Biochemist: An arginine on a loop, with a strand tyrosine elsewhere in the same site, marks this surface of a CENP-V/GFA domain-containing protein.

The target sequence is: MIKQVGDTQIREKHLASCHCGAVVLELYLPNGIVNPRRCNCSMCRRRGAIAASVPLAGLKILKGQDALRQYQFNTCTAKHFFCGNCGIYTHHQRRSNPAEFGYNLGCLEGVDPFLLGEIPVCDGVNHPSDHKATPTN

The starting minibinder is: GFDFSGLSEEQREIMRQFLETLRILKEHLRAERAELERGGYSEEEVEAEIEELRNEFMNNAEYYAQLLRPNERARRFVLRRARRVLQ

Predicted structure:
């Protein structure tokens, strides 16, 4: 768990926003940033975000519910949300843990994800839970 | 059996969300094990993946426990229930 990034303390209630400000989330992070990760799957390698995890109850949309757009792919099991105005991915439903959102660490107010140091890469191409279906090129 | 009478309305809602979440996570853990076993992974690989998921799910329980502060009886119930159900 990470409670400080550079000079920014991770607050127990921490704001996150897209680039244009139309979408604002409040995250309840009593343990700070949990499970910071990159993923090498087709979606994640294109958007390049470092994600972290928060239980569903810990993410509130304070502003911009009607500006949020969603995208699903493959079996349509997990929704990925982004600002319809500026295009910034904000959060997604986790497939491996249906009780959590992943969120874009770059959206955390005052947090520079390049100051996080080593971030593990999850295998989103050959993840054990995906062993039956391989996306075609 | 947990007695909800000592909880605020907000705490009751947190507890309901926790219990529903726990049901979903238990079923997901069982389904994931079955998928891995059908996928031909070794028993060691299956157990390693399942243990990683259990640890992640216990962190969810800790999160709900923190939402119930300062009610220590409710916090202990959440942690005990999750340990029993997930492990």
């Amino acid at each position: 768990m990470i409670k400080q990034v550079g000079d920014t303390q991770i607050r127990e209630k921490h704001l996150a926003s897209c680039h244009c400000g139309a979408v604002v989330l409040e995250l309840y992070l009593p343990n700070g940033i949990v499970n910071p990760r990159r993923c090498n799957c087709s979606m994640c390698r294109r958007r390049g975000a470092i994600a972290a995890s928060v239980p569903l109850a810990g993410l509130k949309i304070l502003k911009g519910q009607d500006a949020l757009r969603q995208y699903q792919f493959n079996t349509c099991t997990a929704k990925h949300f982004f600002c319809g105005n500026c295009g910034i991915y904000t959060h997604h439903q986790r497939r491996s843990n249906p009780a959590e959102f992943g969120y874009n660490l770059g959206c955390l107010e005052g947090v520079d994800p390049f100051l996080l140091g080593e971030i593990p890469v999850c295998d989103g191409v050959n993840h054990p839970s995906d062993h039956k279906a391989t996306p075609t090129n | 059996g947990f007695d909800f009478s000592g909880l605020s309305e907000e705490q009751r809602e947190i507890m309901r969300q926790f219990l529903e979440t726990l049901r979903i996570l238990k079923e997901h853990l069982r389904a994931e094990r079955a998928e891995l076993e059908r996928g031909g992974y070794s028993e060691e690989e299956v157990e390693a993946e399942i243990e990683e998921l259990r640890n992640e799910f216990m962190n969810n329980a800790e999160y709900y426990a923190q939402l119930l502060r300062p009610n220590e009886r409710a916090r202990r119930f959440v942690l005990r229930r999750a340990r029993r159900v997930l492990q």

How do they meet?

Structural biologist: Every structure and binding effect here is computed, and nothing is measured. The binder's first helix lies against target Ser96, Pro98, Ala99, Pro128 and Ser129. Its second helix pairs Glu56 with that arginine, target Arg94, and covers target Tyr28, Pro30, Pro55 and Ala57. Each candidate alters the baseline, meaning the best binder so far.

Biochemist: True or false: arginine in place of Gln66 would cost some binding.

Structural biologist: False; predicted binding is retained. This second-helix position trades a hydrogen bond to target Asn31 for a salt bridge with Glu12, still touching Pro30. The binder shifts and loses packing against target Pro128 and Ser129, perhaps cancelling any gain. The baseline stays.

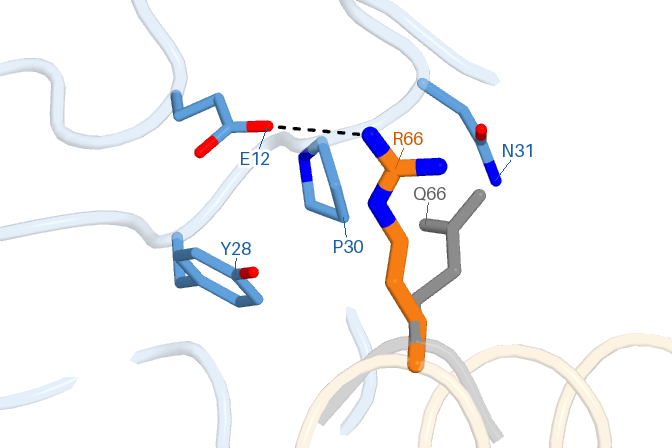
Arginine (orange) in place of Gln66 (gray), with target Glu12, Tyr28, Pro30 and Asn31 (blue). In every panel, a dashed line is a polar contact in that particular model; some don't hold up in repeat predictions, and the text doesn't count them.

Biochemist: Is the candidate with alanine in place of Thr21 a stronger binder?

Structural biologist: Yes, it is predicted to be stronger, and becomes the baseline. This first-helix position now only grazes target Ala99, while binder Gln17 gains contact with target Ala57 and binder Leu36 leaves target Pro128. A smaller side chain may let the helix settle differently.

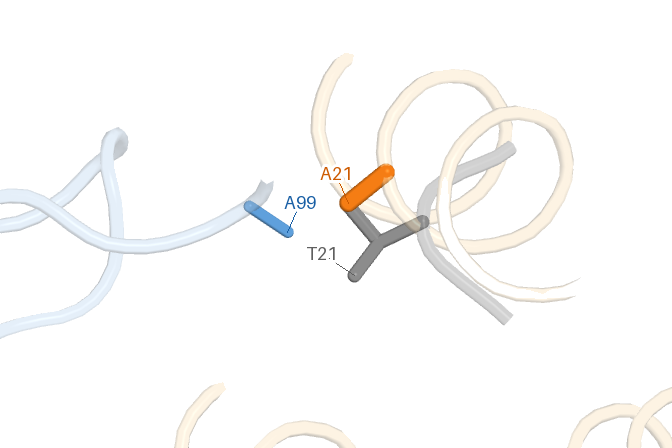
Alanine in place of Thr21, beside target Ala99.

Biochemist: Would you expect histidine in place of Gln66, with leucine in place of Arg69, to help engagement?

Structural biologist: No, they should hinder it greatly. Gln66 touches target Pro30 and hydrogen-bonds to Asn31, while the binder's loop residue Arg69 skims target Glu12. The candidate cannot be placed reliably, so contacts don't reveal which substitution hurts.

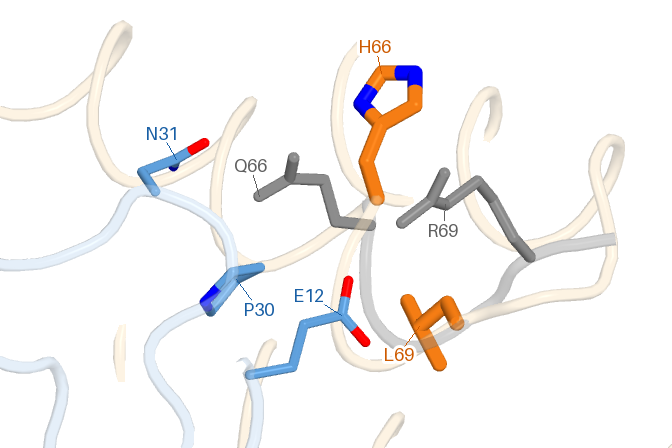
Histidine in place of Gln66 and leucine in place of Arg69, overlaid on the baseline pose, with target Glu12, Pro30 and Asn31.

Biochemist: Can lysine in place of Glu32, with methionine in place of Phe57, be regarded as beneficial?

Structural biologist: No, the pair is modelled as highly detrimental. Lys32 touches target Ser129 and forms a salt bridge with Asp130, but Met57 gives up the phenylalanine's packing against target Asn97. Binder Glu56 and Asn60 also lose their hydrogen bonds to that asparagine, which may outweigh the new charge pair.

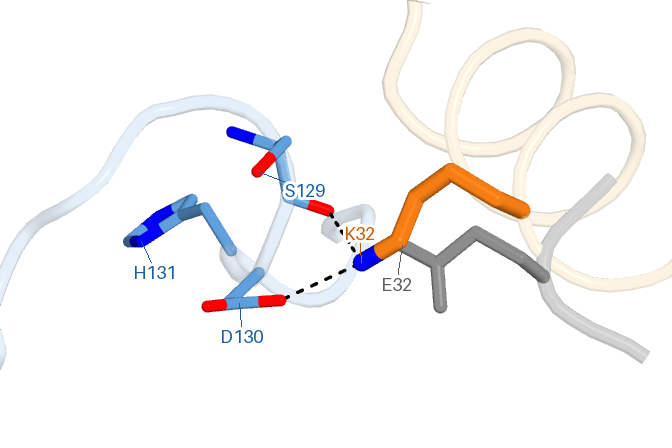
Lysine in place of Glu32, with target Ser129, Asp130 and His131.

Biochemist: True or false: isoleucine in place of Tyr63 would weaken binding.

Structural biologist: False; predicted binding improves, and the isoleucine is kept. It holds target Tyr28 and Pro55 but gives up Pro30, Gly58 and a hydrogen bond to Tyr28's backbone. Elsewhere, some packing is lost, while binder Leu36, Leu53 and Asn60 gain contact with target Pro128, Asn97 and Pro55, respectively. A compact hydrophobic group may seat the second helix better.

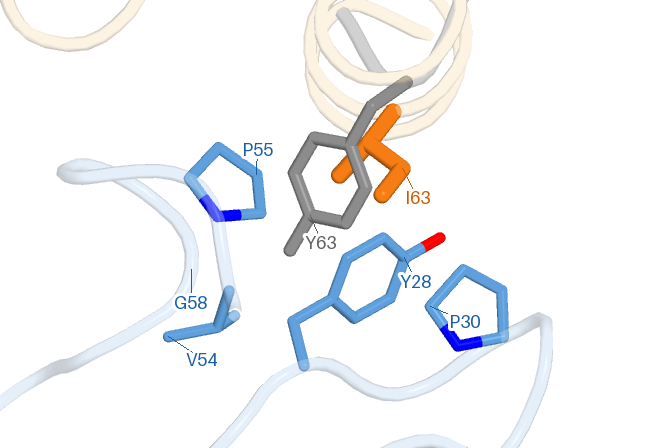
Isoleucine in place of Tyr63, with target Tyr28, Pro30, Pro55 and Gly58.

Biochemist: Does glutamine in place of Glu56 make a stronger binder?

Structural biologist: No, a far weaker one in the prediction, with no dependable placement. Glu56 forms a salt bridge with target Arg94 and a hydrogen bond with Asn97. Glutamine is similar in size but neutral, so the charge appears important despite target Glu100 lying nearby.

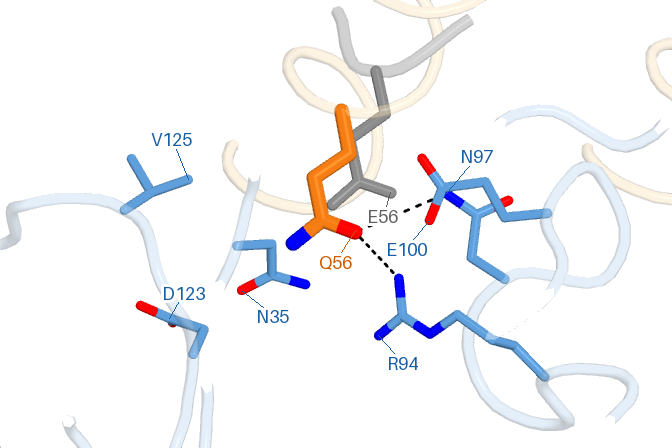
Glutamine in place of Glu56, with target Arg94, Asn97 and Glu100.

Biochemist: Should methionine in place of Gln66 help the binder engage?

Structural biologist: No, modelled engagement seems unaffected, and the baseline stays. Glutamine now rests against target Tyr28 and Pro30, whereas methionine touches only Pro30. Greater hydrophobicity alone seems to add nothing here.

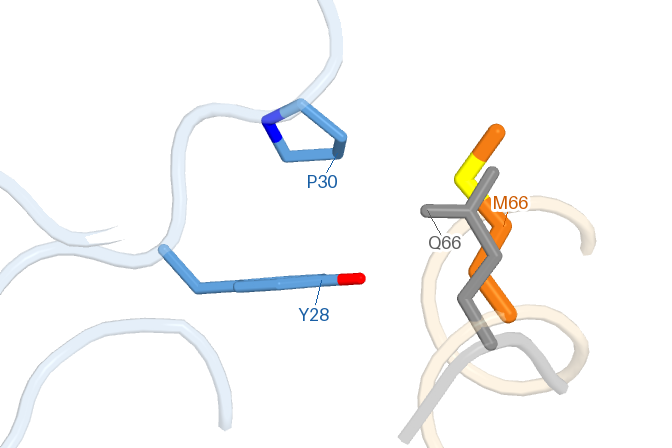
Methionine in place of Gln66, with target Tyr28 and Pro30.

Biochemist: Is lysine in place of Glu35 beneficial?

Structural biologist: No, it is predicted to be detrimental. Glu35, on the first helix, has no stable partner, while lysine touches target Ser129 and hydrogen-bonds to its backbone. Those added contacts don't explain the decline.

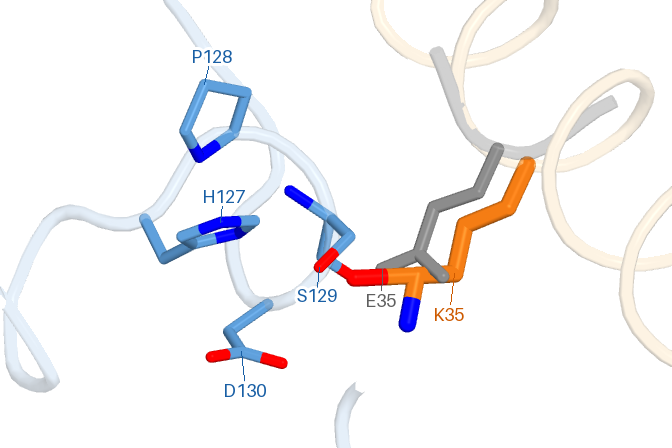
Lysine in place of Glu35, with target His127, Pro128, Ser129 and Asp130.

Biochemist: True or false: isoleucine in place of Glu49, with tyrosine in place of Phe57, would sacrifice binding.

Structural biologist: True, predicted binding falls sharply, and the binder's position becomes uncertain. Neither second-helix residue consistently touches the target in the baseline, so direct contacts offer no explanation.

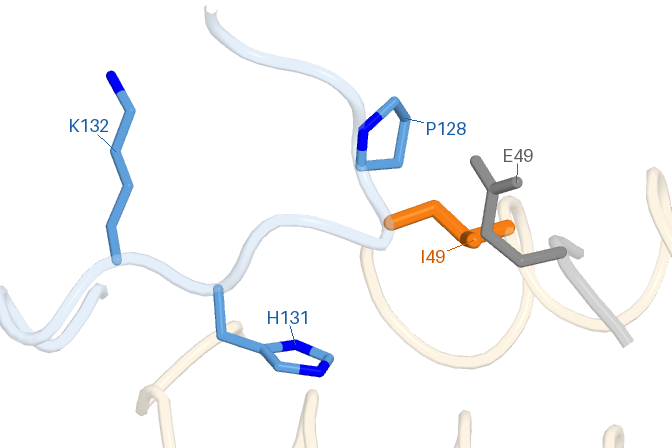
Isoleucine in place of Glu49, with target Pro128, His131 and Lys132.

Biochemist: Does alanine in place of Ile63 give stronger binding than the baseline?

Structural biologist: No, computed binding is far weaker, without a trustworthy pose. Alanine's methyl group is probably too short to cover target Tyr28 and Pro55 as isoleucine does. Taken with tyrosine, this suggests a preference for intermediate bulk.

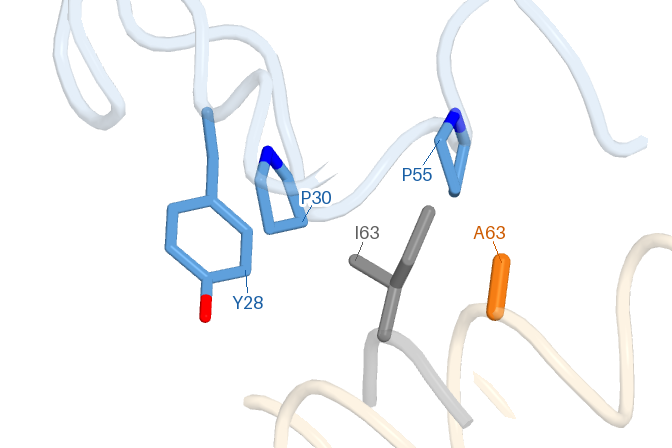
Alanine in place of Ile63, with target Tyr28, Pro30 and Pro55.

Biochemist: Would you expect help from tyrosine in place of Glu35, lysine in place of Glu56 and leucine in place of Arg69?

Structural biologist: No, they should severely hinder engagement, and no clear arrangement emerges. Lys56 would set a positive charge against target Arg94, where glutamate makes a salt bridge. That is a plausible cause, though the other substitutions may contribute.

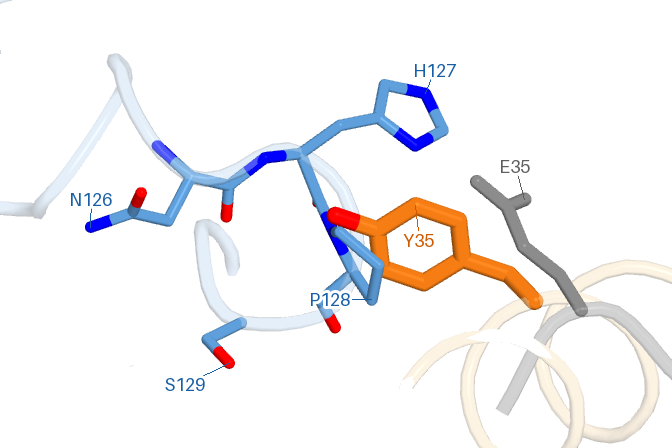
Tyrosine in place of Glu35, overlaid on the baseline pose, with target Asn126, His127, Pro128 and Ser129.

Biochemist: Can tyrosine in place of Gln17 be considered beneficial?

Structural biologist: No, it is modelled as detrimental. This first-helix glutamine touches target Ala57, and tyrosine reaches Leu56 as well. The ring may fit awkwardly, but the contacts alone don't account for the loss.

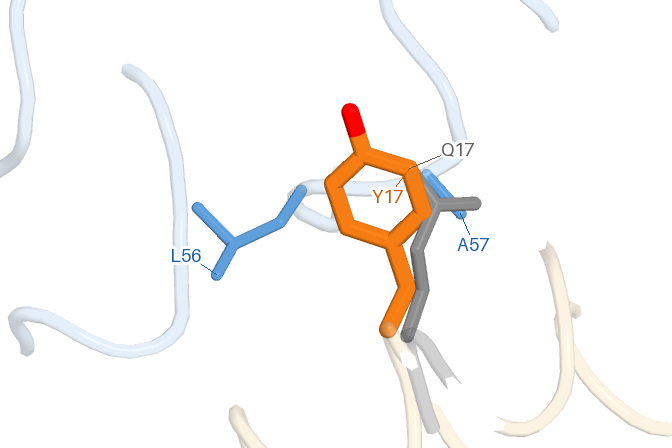
Tyrosine in place of Gln17, with target Leu56 and Ala57.

Biochemist: True or false: tyrosine in place of Leu25, with arginine in place of Glu32, would cost binding.

Structural biologist: True, a large loss is predicted, with no reliable placement. In the baseline, Leu25 only brushes target Asn97 and Ala99, and Glu32 skims target Pro128 and His131. Added bulk or reversed charge could be responsible, and the two can't be separated.

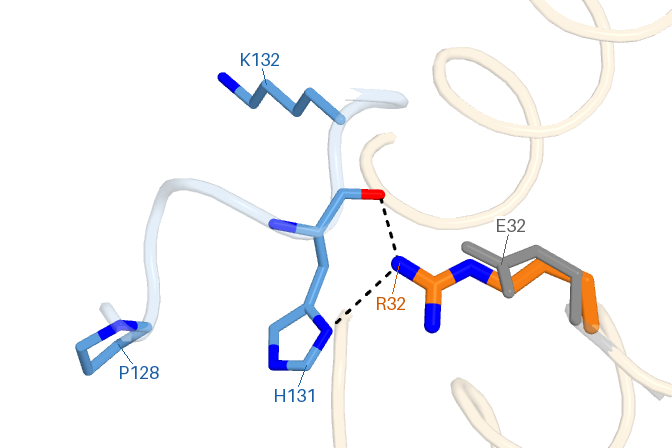
Arginine in place of Glu32, with target Pro128, His131 and Lys132.

Biochemist: Is the binder stronger with valine in place of Gln17, glutamine in place of Glu32 and lysine in place of Tyr64?

Structural biologist: No, it is expected to be far weaker, and its pose is unresolved. Binder Tyr64 lies against target Pro55 and Ala57, a nonpolar patch that probably suits a ring better than a charge. Still, no single substitution can be blamed.

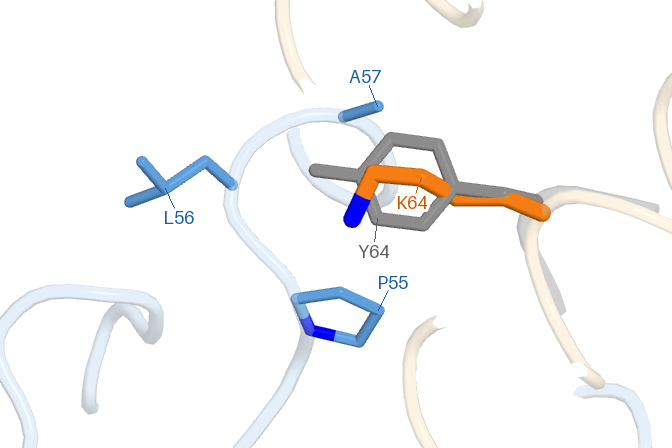
Lysine in place of Tyr64, overlaid on the baseline pose, with target Pro55, Leu56 and Ala57.

Biochemist: Would you expect arginine in place of Gln66, with methionine in place of Leu67, to aid engagement?

Structural biologist: Yes, they should help, and both join the baseline. Arg66 keeps contact with target Tyr28 and Pro30 and adds a salt bridge to Glu12. Flexible Met67 retains target Tyr28 and also reaches Ala57. Arginine alone makes little difference in the starting design, so the gain may depend on methionine, the pairing or the intervening substitutions.

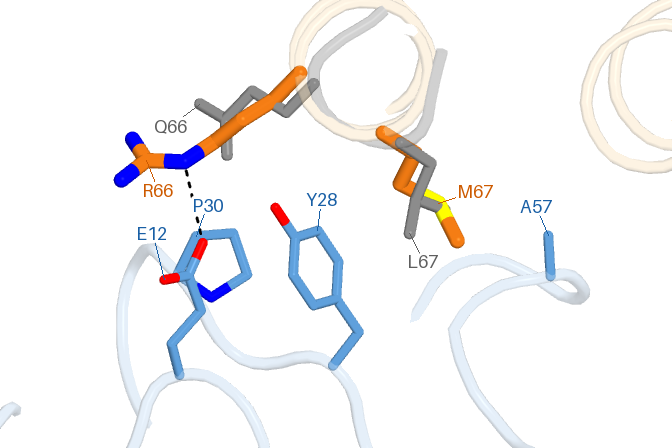
Arginine in place of Gln66 and methionine in place of Leu67, with target Glu12, Tyr28, Pro30 and Ala57.

Biochemist: Are isoleucine in place of Gln17, alanine in place of Gly39 and aspartate in place of Asn71 beneficial together?

Structural biologist: Yes, a benefit is predicted, and all three are kept. Ile17 adds target Leu56 to the existing Ala57 contact, as tyrosine does, but with a smaller, aliphatic group. Ala39 grazes target Pro135 and may steady the first helix, while loop position 71 has no lasting target contact either way. The credit can't be divided.

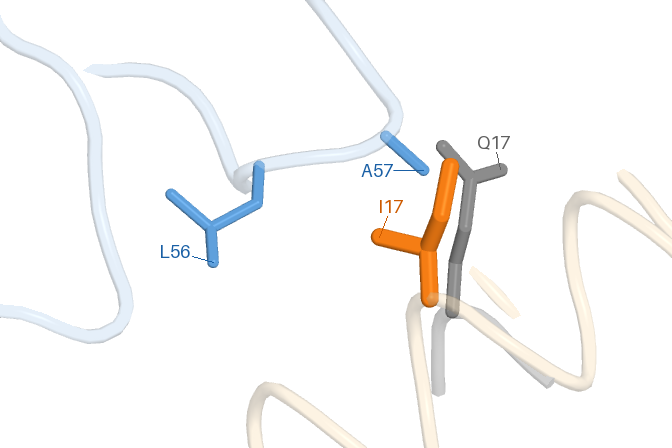
Isoleucine in place of Gln17, with target Leu56 and Ala57.

Biochemist: Which design comes out best overall?

Structural biologist: That candidate, which is predicted to bind far better than the start and has a confidently modelled interface. It carries Ile17, Ala21, Ala39, Ile63, Arg66, Met67 and Asp71.

Its sequence is: GFDFSGLSEEQREIMRIFLEALRILKEHLRAERAELERAGYSEEEVEAEIEELRNEFMNNAEIYARMLRPDERARRFVLRRARRVLQ

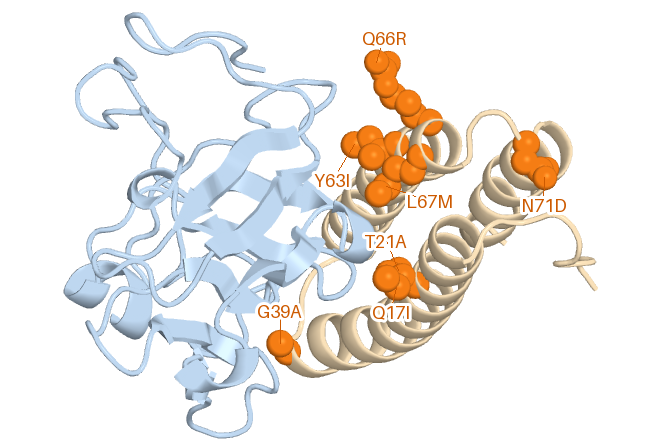
The final complex, with the target pale blue, the binder pale orange and side chains that differ from the start as orange spheres.

Biochemist: What does this target want from a binder?

Structural biologist: The predictions favor a polar anchor beside well-fitted hydrophobic packing. On the binder's second helix, that means a negative charge at 56 for target Arg94 and Asn97, and a medium-sized hydrophobic group at 63 for target Tyr28 and Pro55. Around these, the favored design has Asn60 hydrogen-bonding to target Glu100, Tyr64 and Met67 against target Ala57, and Arg66 paired with target Glu12, though their individual benefits are unproven.

On the first helix, the predictions favor a small residue at 21 and, less certainly, isoleucine at 17. Binder Ile24 and His28, never varied, cover target Pro98.

They argue against neutralizing binder position 56, shrinking 63 to alanine, or placing tyrosine at 17 or lysine at 35. Positive charge at 32, 56 or 64, and replacing binder Phe57 or Arg69, are also suspect, although those appear only in combinations. Extra contacts alone don't ensure better predicted binding.